Design review of an antibody Fv against a Mucilaginibacter transcriptional regulator

A loop tyrosine, the first of three set close together, marked this site on a transcriptional regulator from Mucilaginibacter. The site also took in neighbouring helices and a strand. All structures and outcomes here were computed, and none was measured.

Target sequence: MSEIKHITDFFGQAQADKRLGRVHLSLCMALSTYWQANHCRMPFRVTRKRLMELARIYSTATYHKCIKEMVAFGYIEYKPNYNYYKGTQVRLLSLN

Starting Fv: VH: QVQLQESGPELVKPGASVKISCKASGYTFLDYAISWVKQSNGKSLEWIGIIDTFMEDTNYNQKFKGKATLTVDQASSTAYMQLNSLTSEDSAVYYCVRVDTEDDLSVYWGQGTTLTVSS VL: DIVLTQSPSSIYASLGERVTLTCKASQDISNYLNWFQQKPGKSPKTLIYRASNLADGVPSRFSGGGSGQDYSLTISSLEFEDIGIYYCLQIYKTPWTFGGGTRLEIK

Here is the predicted structure of the unmutated complex.
């Protein structure tokens, strides 16, 4: 129940935000797949290569730009980690 | 070709600070992290820390917190390490190291910067 | 911190000889081990990454093996240019740590 509201609010805000384009929305979809695979828990681990594959992002320049914008606009937290067993940690943020 | 060009040798007084640069070329700077390593007496190796060139998040060896500060300039593809409050124990060769942080965790070494702290 | 123990500390071997170095970790590091060579007066050069993968430009006489806590570097036929010190490095868990090195010399 609260998981559905959380993800609905996240997508609703993203879809209404004119600063976000097709690539950002595709990235949001890919991130929601990771979130669901992690039993709707946060934070969840991602890899750049797999996330790009799911989002159909073909250049790392585009990936970096979109991630930075999603962080700056307050849609996600994105935290690198150098312990292999943790990896890069992502949190989807709810905007009120 | 991949290249990490470190700044030249430094001779400094105790108590001073130094900033060592590492200019990267031949690859996409934001795709890799930059780590720093201290080599003392040509043998003893210590990991100082790492900086994500994209998010600029840092992780330090506890031994070097307060001693070392890692930064990057994305526009110039350059990483920096500042060392503070220098003592003779800081005399060493310092390497910048490119690290693939995804699958391979492969490591590419710079040429090294010799730091001599002399009273 | 993860301790890496290299053995032997020194090797004296003849040209053409097969040479094997070992690196033992204090815990399972899941193959997140690199091998590198440092020749006298030079910067380090990566030979092997992720335990068994040959780095670009490294001769095929070098190979890496092992898993878990126990890792090895093998030179199938020793050449004069292989003189130097060999180190292992774990990048499984911070702080990243190095072995003490194995010095390789030609008889």
């Amino acid at each position: 129940m609260s998981e559905i509201k959380h993800i609905t609010d996240f997508f609703g805000q993203a879809q209404a935000d004119k600063r976000l384009g097709r690539v950002h929305l595709s990235l949001c979809m890919a991130l929601s797949t990771y979130w669901q695979a992690n039993h709707c828990r946060m934070p969840f681990r991602v890899t750049r290569k797999r996330l790009m594959e799911l989002a159909r992002i073909y250049s790392t320049a585009t990936y970096h730009k979109c991630i930075k914008e999603m962080v700056a606009f307050g849609y996600i937290e994105y935290k690198p980690n150098y312990n292999y067993y943790k990896g890069t940690q992502v949190r989807l943020l709810s905007l009120n | 070709q991949v290249q990490l060009q470190e700044s030249g040798p430094e001779l400094v007084k105790p108590g001073a600070s130094v900033k060592i640069s590492c200019k990267a070329s031949g690859y996409t700077f934001l795709d890799y992290a930059i780590s720093w390593v201290k080599q003392s007496n040509g043998k003893s190796l210590e990991w100082i820390g790492i900086i994500d060139t994209f998010m600029e998040d840092t992780n330090y060896n506890q031994k070097f917190k307060g001693k070392a500060t890692l930064t990057v300039d994305q526009a110039s593809s350059t990483a920096y390490m500042q060392l503070n409050s220098l003592t003779s124990e800081d005399s060493a060769v310092y390497y910048c190291v490119r690290v693939d942080t995804e699958d391979d965790l492969s490591v590419y070494w710079g040429q090294g910067t010799t730091l001599t702290v002399s009273s | 911190d993860i301790v890496l123990t290299q053995s032997p500390s020194s090797i004296y071997a003849s040209l053409g000889e097969r040479v094997t170095l070992t690196c033992k970790a204090s815990q399972d590091i899941s193959n997140y081990l690199n091998w590198f060579q440092q020749k006298p007066g030079k910067s380090p050069k990566t030979l092997i990454y992720r335990a068994s993968n040959l780095a670009d430009g490294v001769p095929s006489r070098f190979s890496g093996g092992g898993s878990g806590q126990d890792y090895s570097l093998t030179i199938s036929s020793l050449e004069f240019e292989d003189i130097g010190i060999y180190y292992c490095l774990q990048i499984y868990k911070t702080p990243w740590t190095f072995g003490g090195g194995t010095r390789l010399e030609i008889k």

Numbering runs sequentially along each chain. Binder residues are labelled heavy or light, and all others belong to the target. At the start, heavy CDR-H1 faced Arg48, Thr60 and His64, CDR-H2 stretched from His64 to that tyrosine, Tyr82, and CDR-H3 reached Arg48 and Lys49. The light chain met the loop from Tyr82 to Tyr85. Each trial altered the incumbent, the best design so far.

1. The first trial put leucine in place of heavy Phe54, which lay against His64, Ile67, Lys68 and Tyr78, and tyrosine in place of light Trp96, which grazed Tyr82. Predicted affinity rose, and this became the incumbent. Heavy Leu54 kept only His64 and Lys68, while light Tyr96 hydrogen-bonded to the Tyr82 backbone. That bond may have helped, though neither change was tried alone.

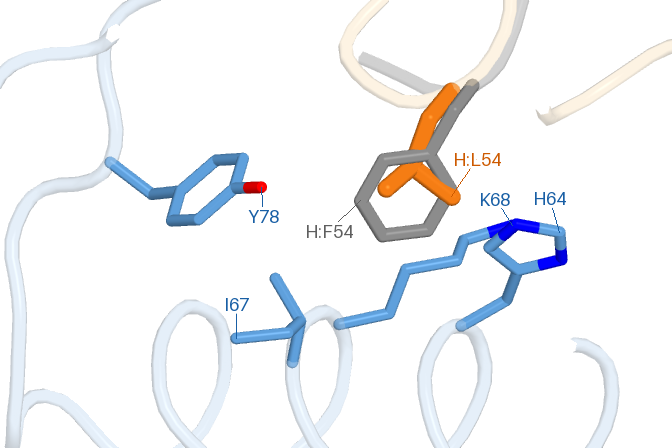
Leucine in place of heavy Phe54 beside His64, Ile67, Lys68 and Tyr78, with the old side chain gray, the new orange and target residues blue. Only one of the repeated predictions is pictured each time, with dashes for its possible hydrogen bonds; the description keeps to bonds found in a majority of the models.

2. Glutamate went in place of heavy Ile50, which packed against Tyr82, and tyrosine in place of heavy Ile51, which just brushed it. In silico, this was a large downgrade. No reliable pose emerged, so any explanation, such as a buried charge or a crowded loop, remained conjecture.

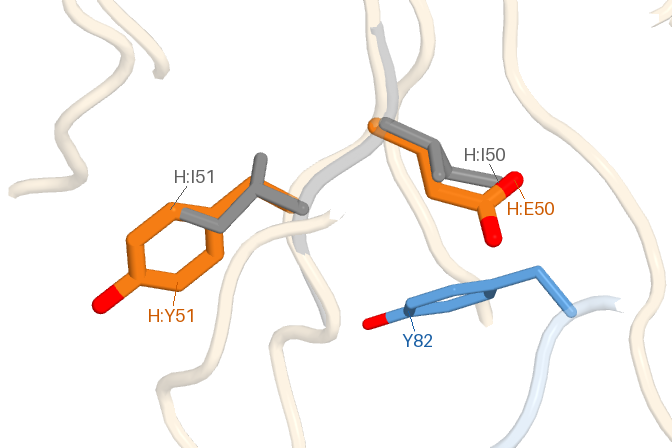
Heavy Glu50 and heavy Tyr51 near Tyr82, laid onto the incumbent's pose.

3. Phenylalanine in place of heavy Asp52 came with tryptophan in place of heavy Leu105. The aspartate had touched Pro80 and bonded to Tyr82 through its backbone; the leucine had rested on Tyr84. The pair was predicted to trail the incumbent. Both rings touched more of the loop, but heavy positions 52 and 57 lost their backbone bonds to Tyr82, suggesting that bulk had disturbed the fit.

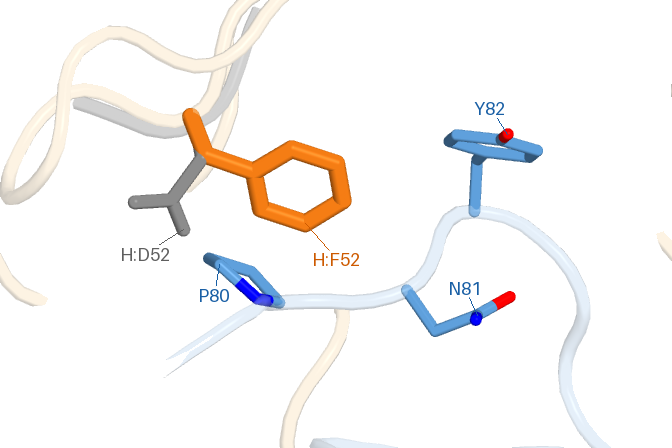
Phenylalanine in place of heavy Asp52, with Pro80, Asn81 and Tyr82.

4. Glutamine went in place of heavy Asp31 and proline in place of heavy Glu102, both of which had formed salt bridges with Arg48. The variant showed far poorer modelled binding. Heavy Gln31 still reached Arg48, Thr60 and His64, whereas the proline touched only Tyr84. Leaving the arginine without its acidic partners was a likely cost.

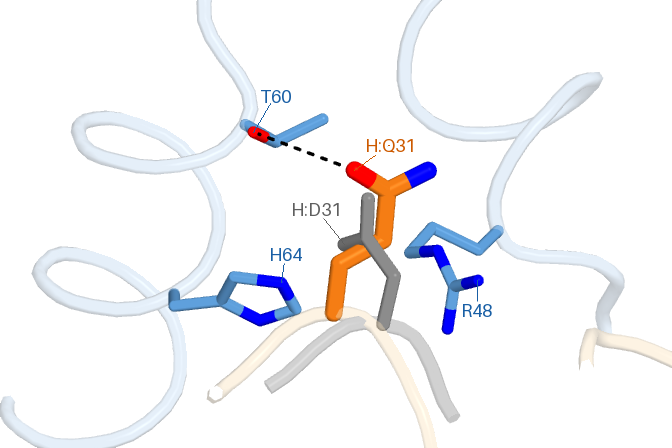
Glutamine in place of heavy Asp31, with Arg48, Thr60 and His64.

5. This trial put glycine in place of light Arg50, at the fringe of Tyr84, and arginine in place of light Thr94, which touched Tyr82 and bonded to Asn83. Expected affinity fell sharply. Light Arg94 kept the threonine's contacts and the glycine made no lasting ones. Heavy CDR-H2 loosened at Pro80 and Tyr82, but the contacts did not explain so large a drop.

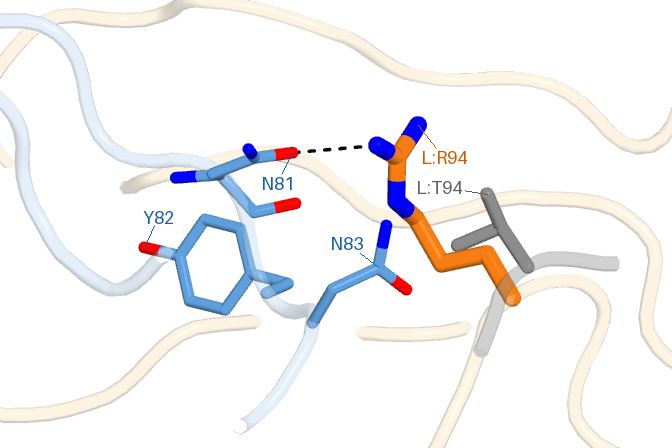
Arginine in place of light Thr94, with Asn81, Tyr82 and Asn83.

6. Phenylalanine went in place of heavy Met55, which spanned Val71, Tyr78 and Pro80, and asparagine in place of light Tyr96, partner to the Tyr82 backbone. The computed result was a downgrade. The ring traded Pro80 for Ile67 and Lys68, and the asparagine, probably too short, lost touch with the target. Either could have been responsible.

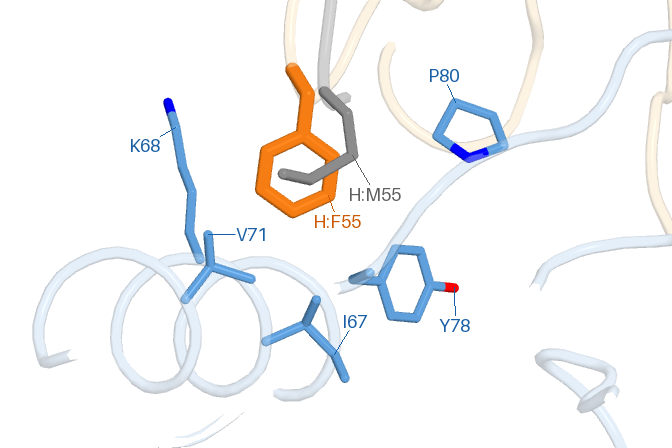
Phenylalanine in place of heavy Met55, with Ile67, Lys68, Val71, Tyr78 and Pro80.

7. Alanine in place of heavy Ile50 and lysine in place of light Tyr96 altered contacts to the Tyr82 ring and backbone, respectively. The prediction put this far behind the incumbent. Alanine still touched Tyr82, but lysine made no hydrogen bond, and heavy Asp57 lost its own. The pocket around Tyr82 appeared to have rearranged.

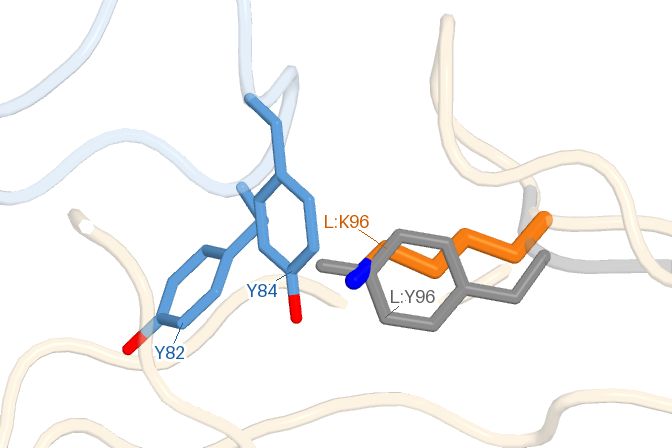
Lysine in place of light Tyr96, with Tyr82 and Tyr84.

8. Tryptophan went in place of heavy Asp31, which paired with Arg48 and bonded to His64, and leucine in place of heavy Asp57, which met Pro80 and Tyr82. Modelled binding was much poorer. Leucine preserved its position's contacts. Tryptophan reached Met52 but gave up the salt bridge and the His64 bond, a plausible source of the loss.

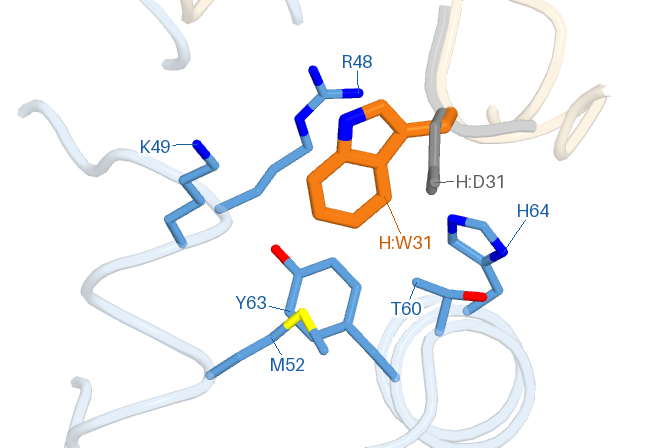
Tryptophan in place of heavy Asp31, with Arg48, Met52, Thr60 and His64.

9. Next came asparagine in place of heavy Leu30, which leaned on His64, and methionine in place of heavy Ile50, against Tyr82. Predicted affinity dropped steeply. Both contacts survived, and the asparagine added a backbone bond to His64. However, heavy Ala33 met Tyr82 while heavy Asp57 lost its bond there, as in trial 7, hinting again at a reseated tyrosine.

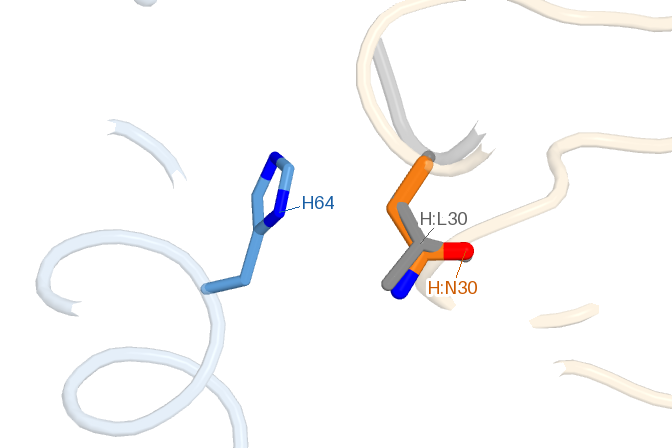
Asparagine in place of heavy Leu30, with His64.

10. Glutamate went in place of heavy Asp103, which had no stable contact in the incumbent, and glycine in place of heavy Leu105, which rested on Tyr84. In silico this was an upgrade, and it became the incumbent, carrying trial 1's changes forward. Heavy Glu103 bonded to Thr47 and packed against Lys49, the glycine backbone bonded to Tyr84, and heavy Asp57 gained a side-chain bond to Tyr82. Longer reach and a more pliable CDR-H3 may both have contributed.

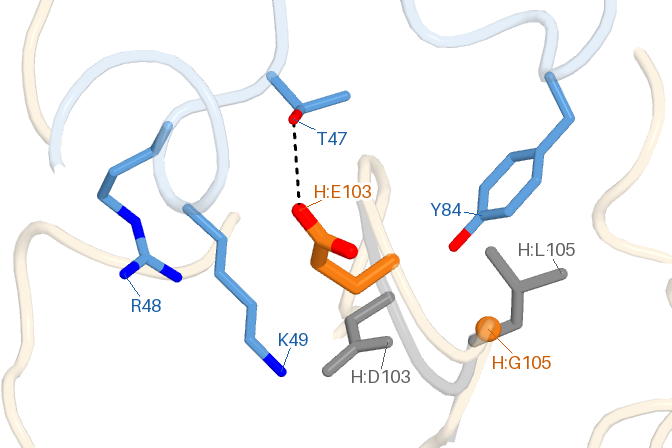
Heavy Glu103 and heavy Gly105, with Thr47, Arg48, Lys49 and Tyr84.

11. Tryptophan in place of heavy Asp57, which touched Pro80 and bonded to Tyr82, accompanied phenylalanine in place of heavy Thr101, which skimmed Tyr82 and Tyr84. The pair was expected to finish far behind. Both rings packed against Pro80, heavy Met55 lost its contact there, and the aspartate's side-chain bond disappeared. Crowding seemed likely.

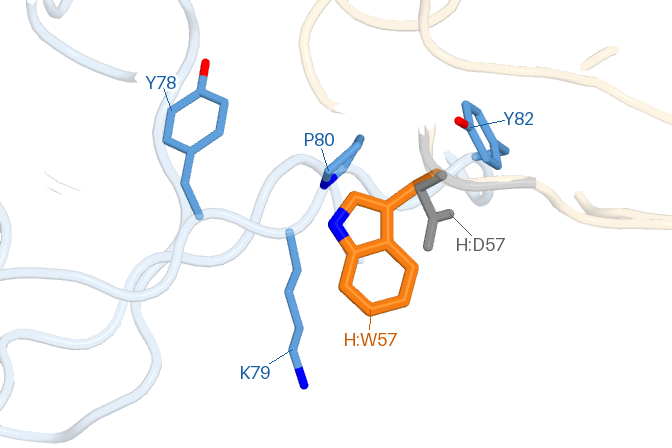
Tryptophan in place of heavy Asp57, with Tyr78, Lys79, Pro80 and Tyr82.

12. Isoleucine went in place of heavy Met55, over Val71, Tyr78 and Pro80, and leucine in place of light Thr94, which bonded to Asn83. The variant showed poorer predicted binding. The shorter isoleucine missed Val71, and leucine, lacking a hydroxyl, held Asn83 only through its backbone. New CDR-H3 bonds to Tyr84 apparently failed to compensate.

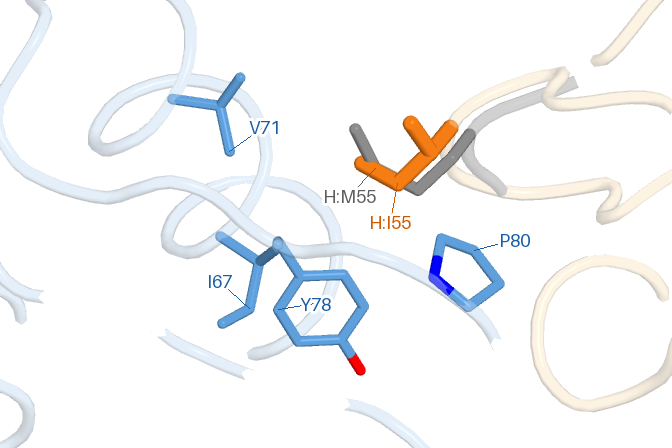
Isoleucine in place of heavy Met55, with Ile67, Val71, Tyr78 and Pro80.

13. This trial put leucine in place of heavy Ile50, against Tyr82, and tryptophan in place of light Ile91, marginal to Tyr82 and Tyr84. Computed affinity fell greatly. Leucine kept the contact and tryptophan added none, but heavy Asp52 and heavy Asp57 lost their backbone bonds to Tyr82. Altered branching or added bulk could have distorted the pocket.

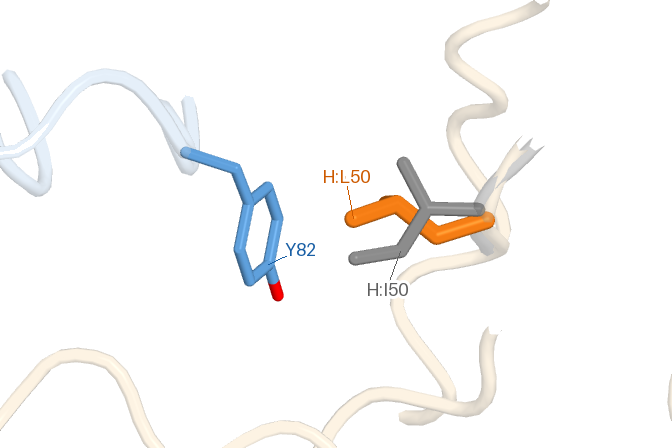
Leucine in place of heavy Ile50, with Tyr82.

14. Glycine went in place of both heavy Leu54, which covered His64 and Lys68, and heavy Asp57, which met Pro80 and Tyr82. The model indicated a major downgrade. The glycines offered only backbone bonds, to Lys68 and Tyr82, and CDR-H1 slipped off His64. Lost packing and a floppier CDR-H2 were the probable causes.

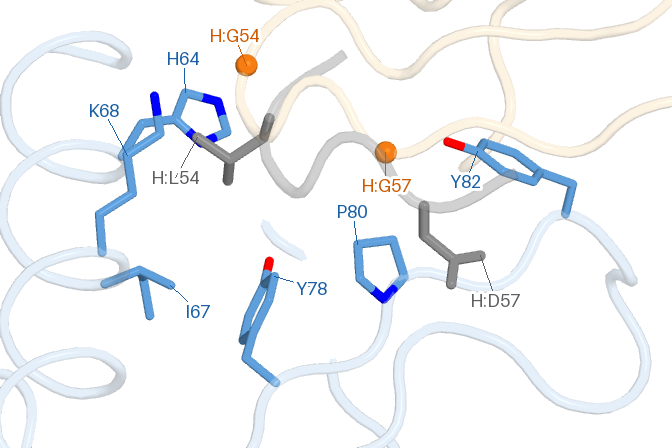
Heavy Gly54 and heavy Gly57, with His64, Lys68, Pro80 and Tyr82.

15. Arginine in place of light Tyr32, which lay against Tyr84, came with histidine in place of light Tyr92, which touched Tyr85 and bonded backbone to backbone with Tyr84. The pair was predicted to finish about level, and the incumbent stayed. Those contacts all persisted, presumably because both replacements could stack on a ring and the bond needed no particular side chain.

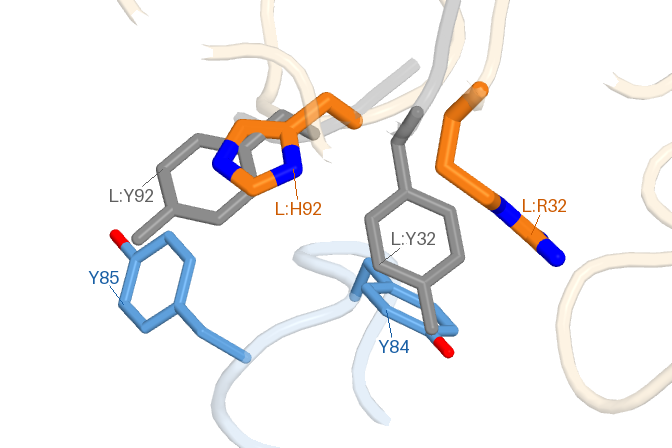
Light Arg32 and light His92, with Tyr84 and Tyr85.

16. Serine went in place of heavy Thr58, peripheral to Tyr82, and phenylalanine in place of light Tyr92, beside Tyr84 and Tyr85. Modelled binding was essentially unchanged, so neither was kept. Serine remained peripheral, while phenylalanine retained the old contacts and also packed against Tyr84. The hydroxyl of light Tyr92 looked dispensable.

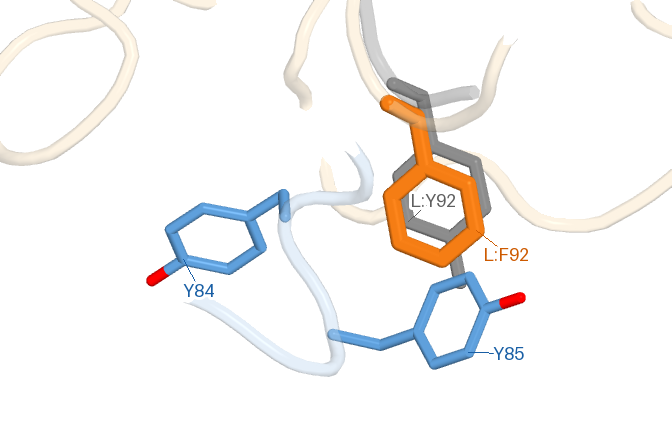
Phenylalanine in place of light Tyr92, with Tyr84 and Tyr85.

17. Tryptophan went in place of heavy Ile50, against Tyr82, and serine in place of heavy Glu103, which reached Thr47 and Lys49. Predicted affinity fell a long way. Tryptophan extended to Asn81, but heavy Asp52 and heavy Asp57 again lost their backbone bonds to Tyr82, and serine found no stable partner. Both an overfilled pocket and a lost anchor were plausible.

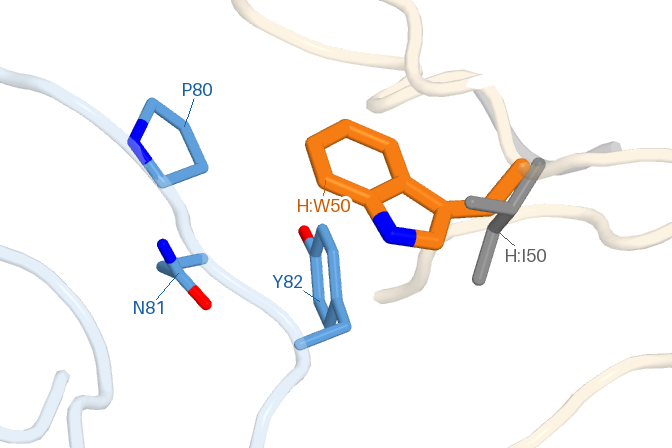
Tryptophan in place of heavy Ile50, with Pro80, Asn81 and Tyr82.

The best design was that of trial 10, carrying heavy Leu54, heavy Glu103, heavy Gly105 and light Tyr96. Its interface was confidently modelled, and its predicted binding was far better than the start's.

Final Fv: VH: QVQLQESGPELVKPGASVKISCKASGYTFLDYAISWVKQSNGKSLEWIGIIDTLMEDTNYNQKFKGKATLTVDQASSTAYMQLNSLTSEDSAVYYCVRVDTEEDGSVYWGQGTTLTVSS VL: DIVLTQSPSSIYASLGERVTLTCKASQDISNYLNWFQQKPGKSPKTLIYRASNLADGVPSRFSGGGSGQDYSLTISSLEFEDIGIYYCLQIYKTPYTFGGGTRLEIK

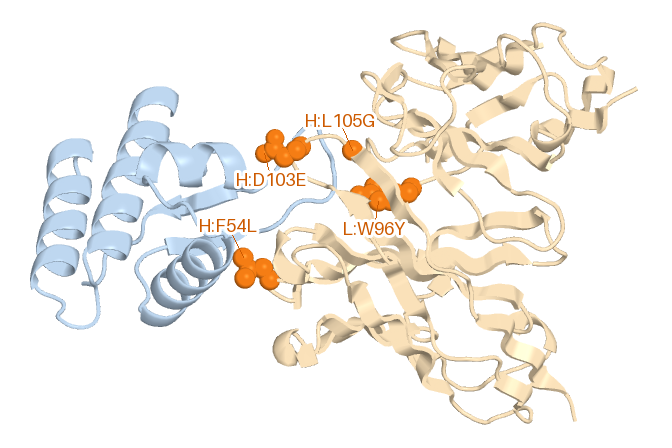
The final complex, with the target pale blue, the binder pale orange and side chains differing from the start as orange spheres.

Although every change came paired, the predictions favored a consistent arrangement. Tyr82 was best enclosed by heavy Ile50, aspartates at heavy 52 and 57, and light Tyr96 bonding to its backbone. The basic patch at Arg48 and Lys49 suited acids at heavy 31, 102 and 103. The surface from His64 to Pro80 suited aliphatic side chains, leucine at heavy 54 and long, flexible methionine at heavy 55. Asn83 paired with the hydroxyl of light Thr94, while Tyr84 took backbone bonds, including one from heavy Gly105. Light 32 and 92 tolerated other side chains able to stack.

The predictions argued against replacing heavy Ile50, since every variant that did so fared far worse. They also disfavored removing the acids facing Arg48, stripping CDR-H2 down to glycine, and adding large rings around Pro80 and Tyr82, where extra packing repeatedly came with lost hydrogen bonds.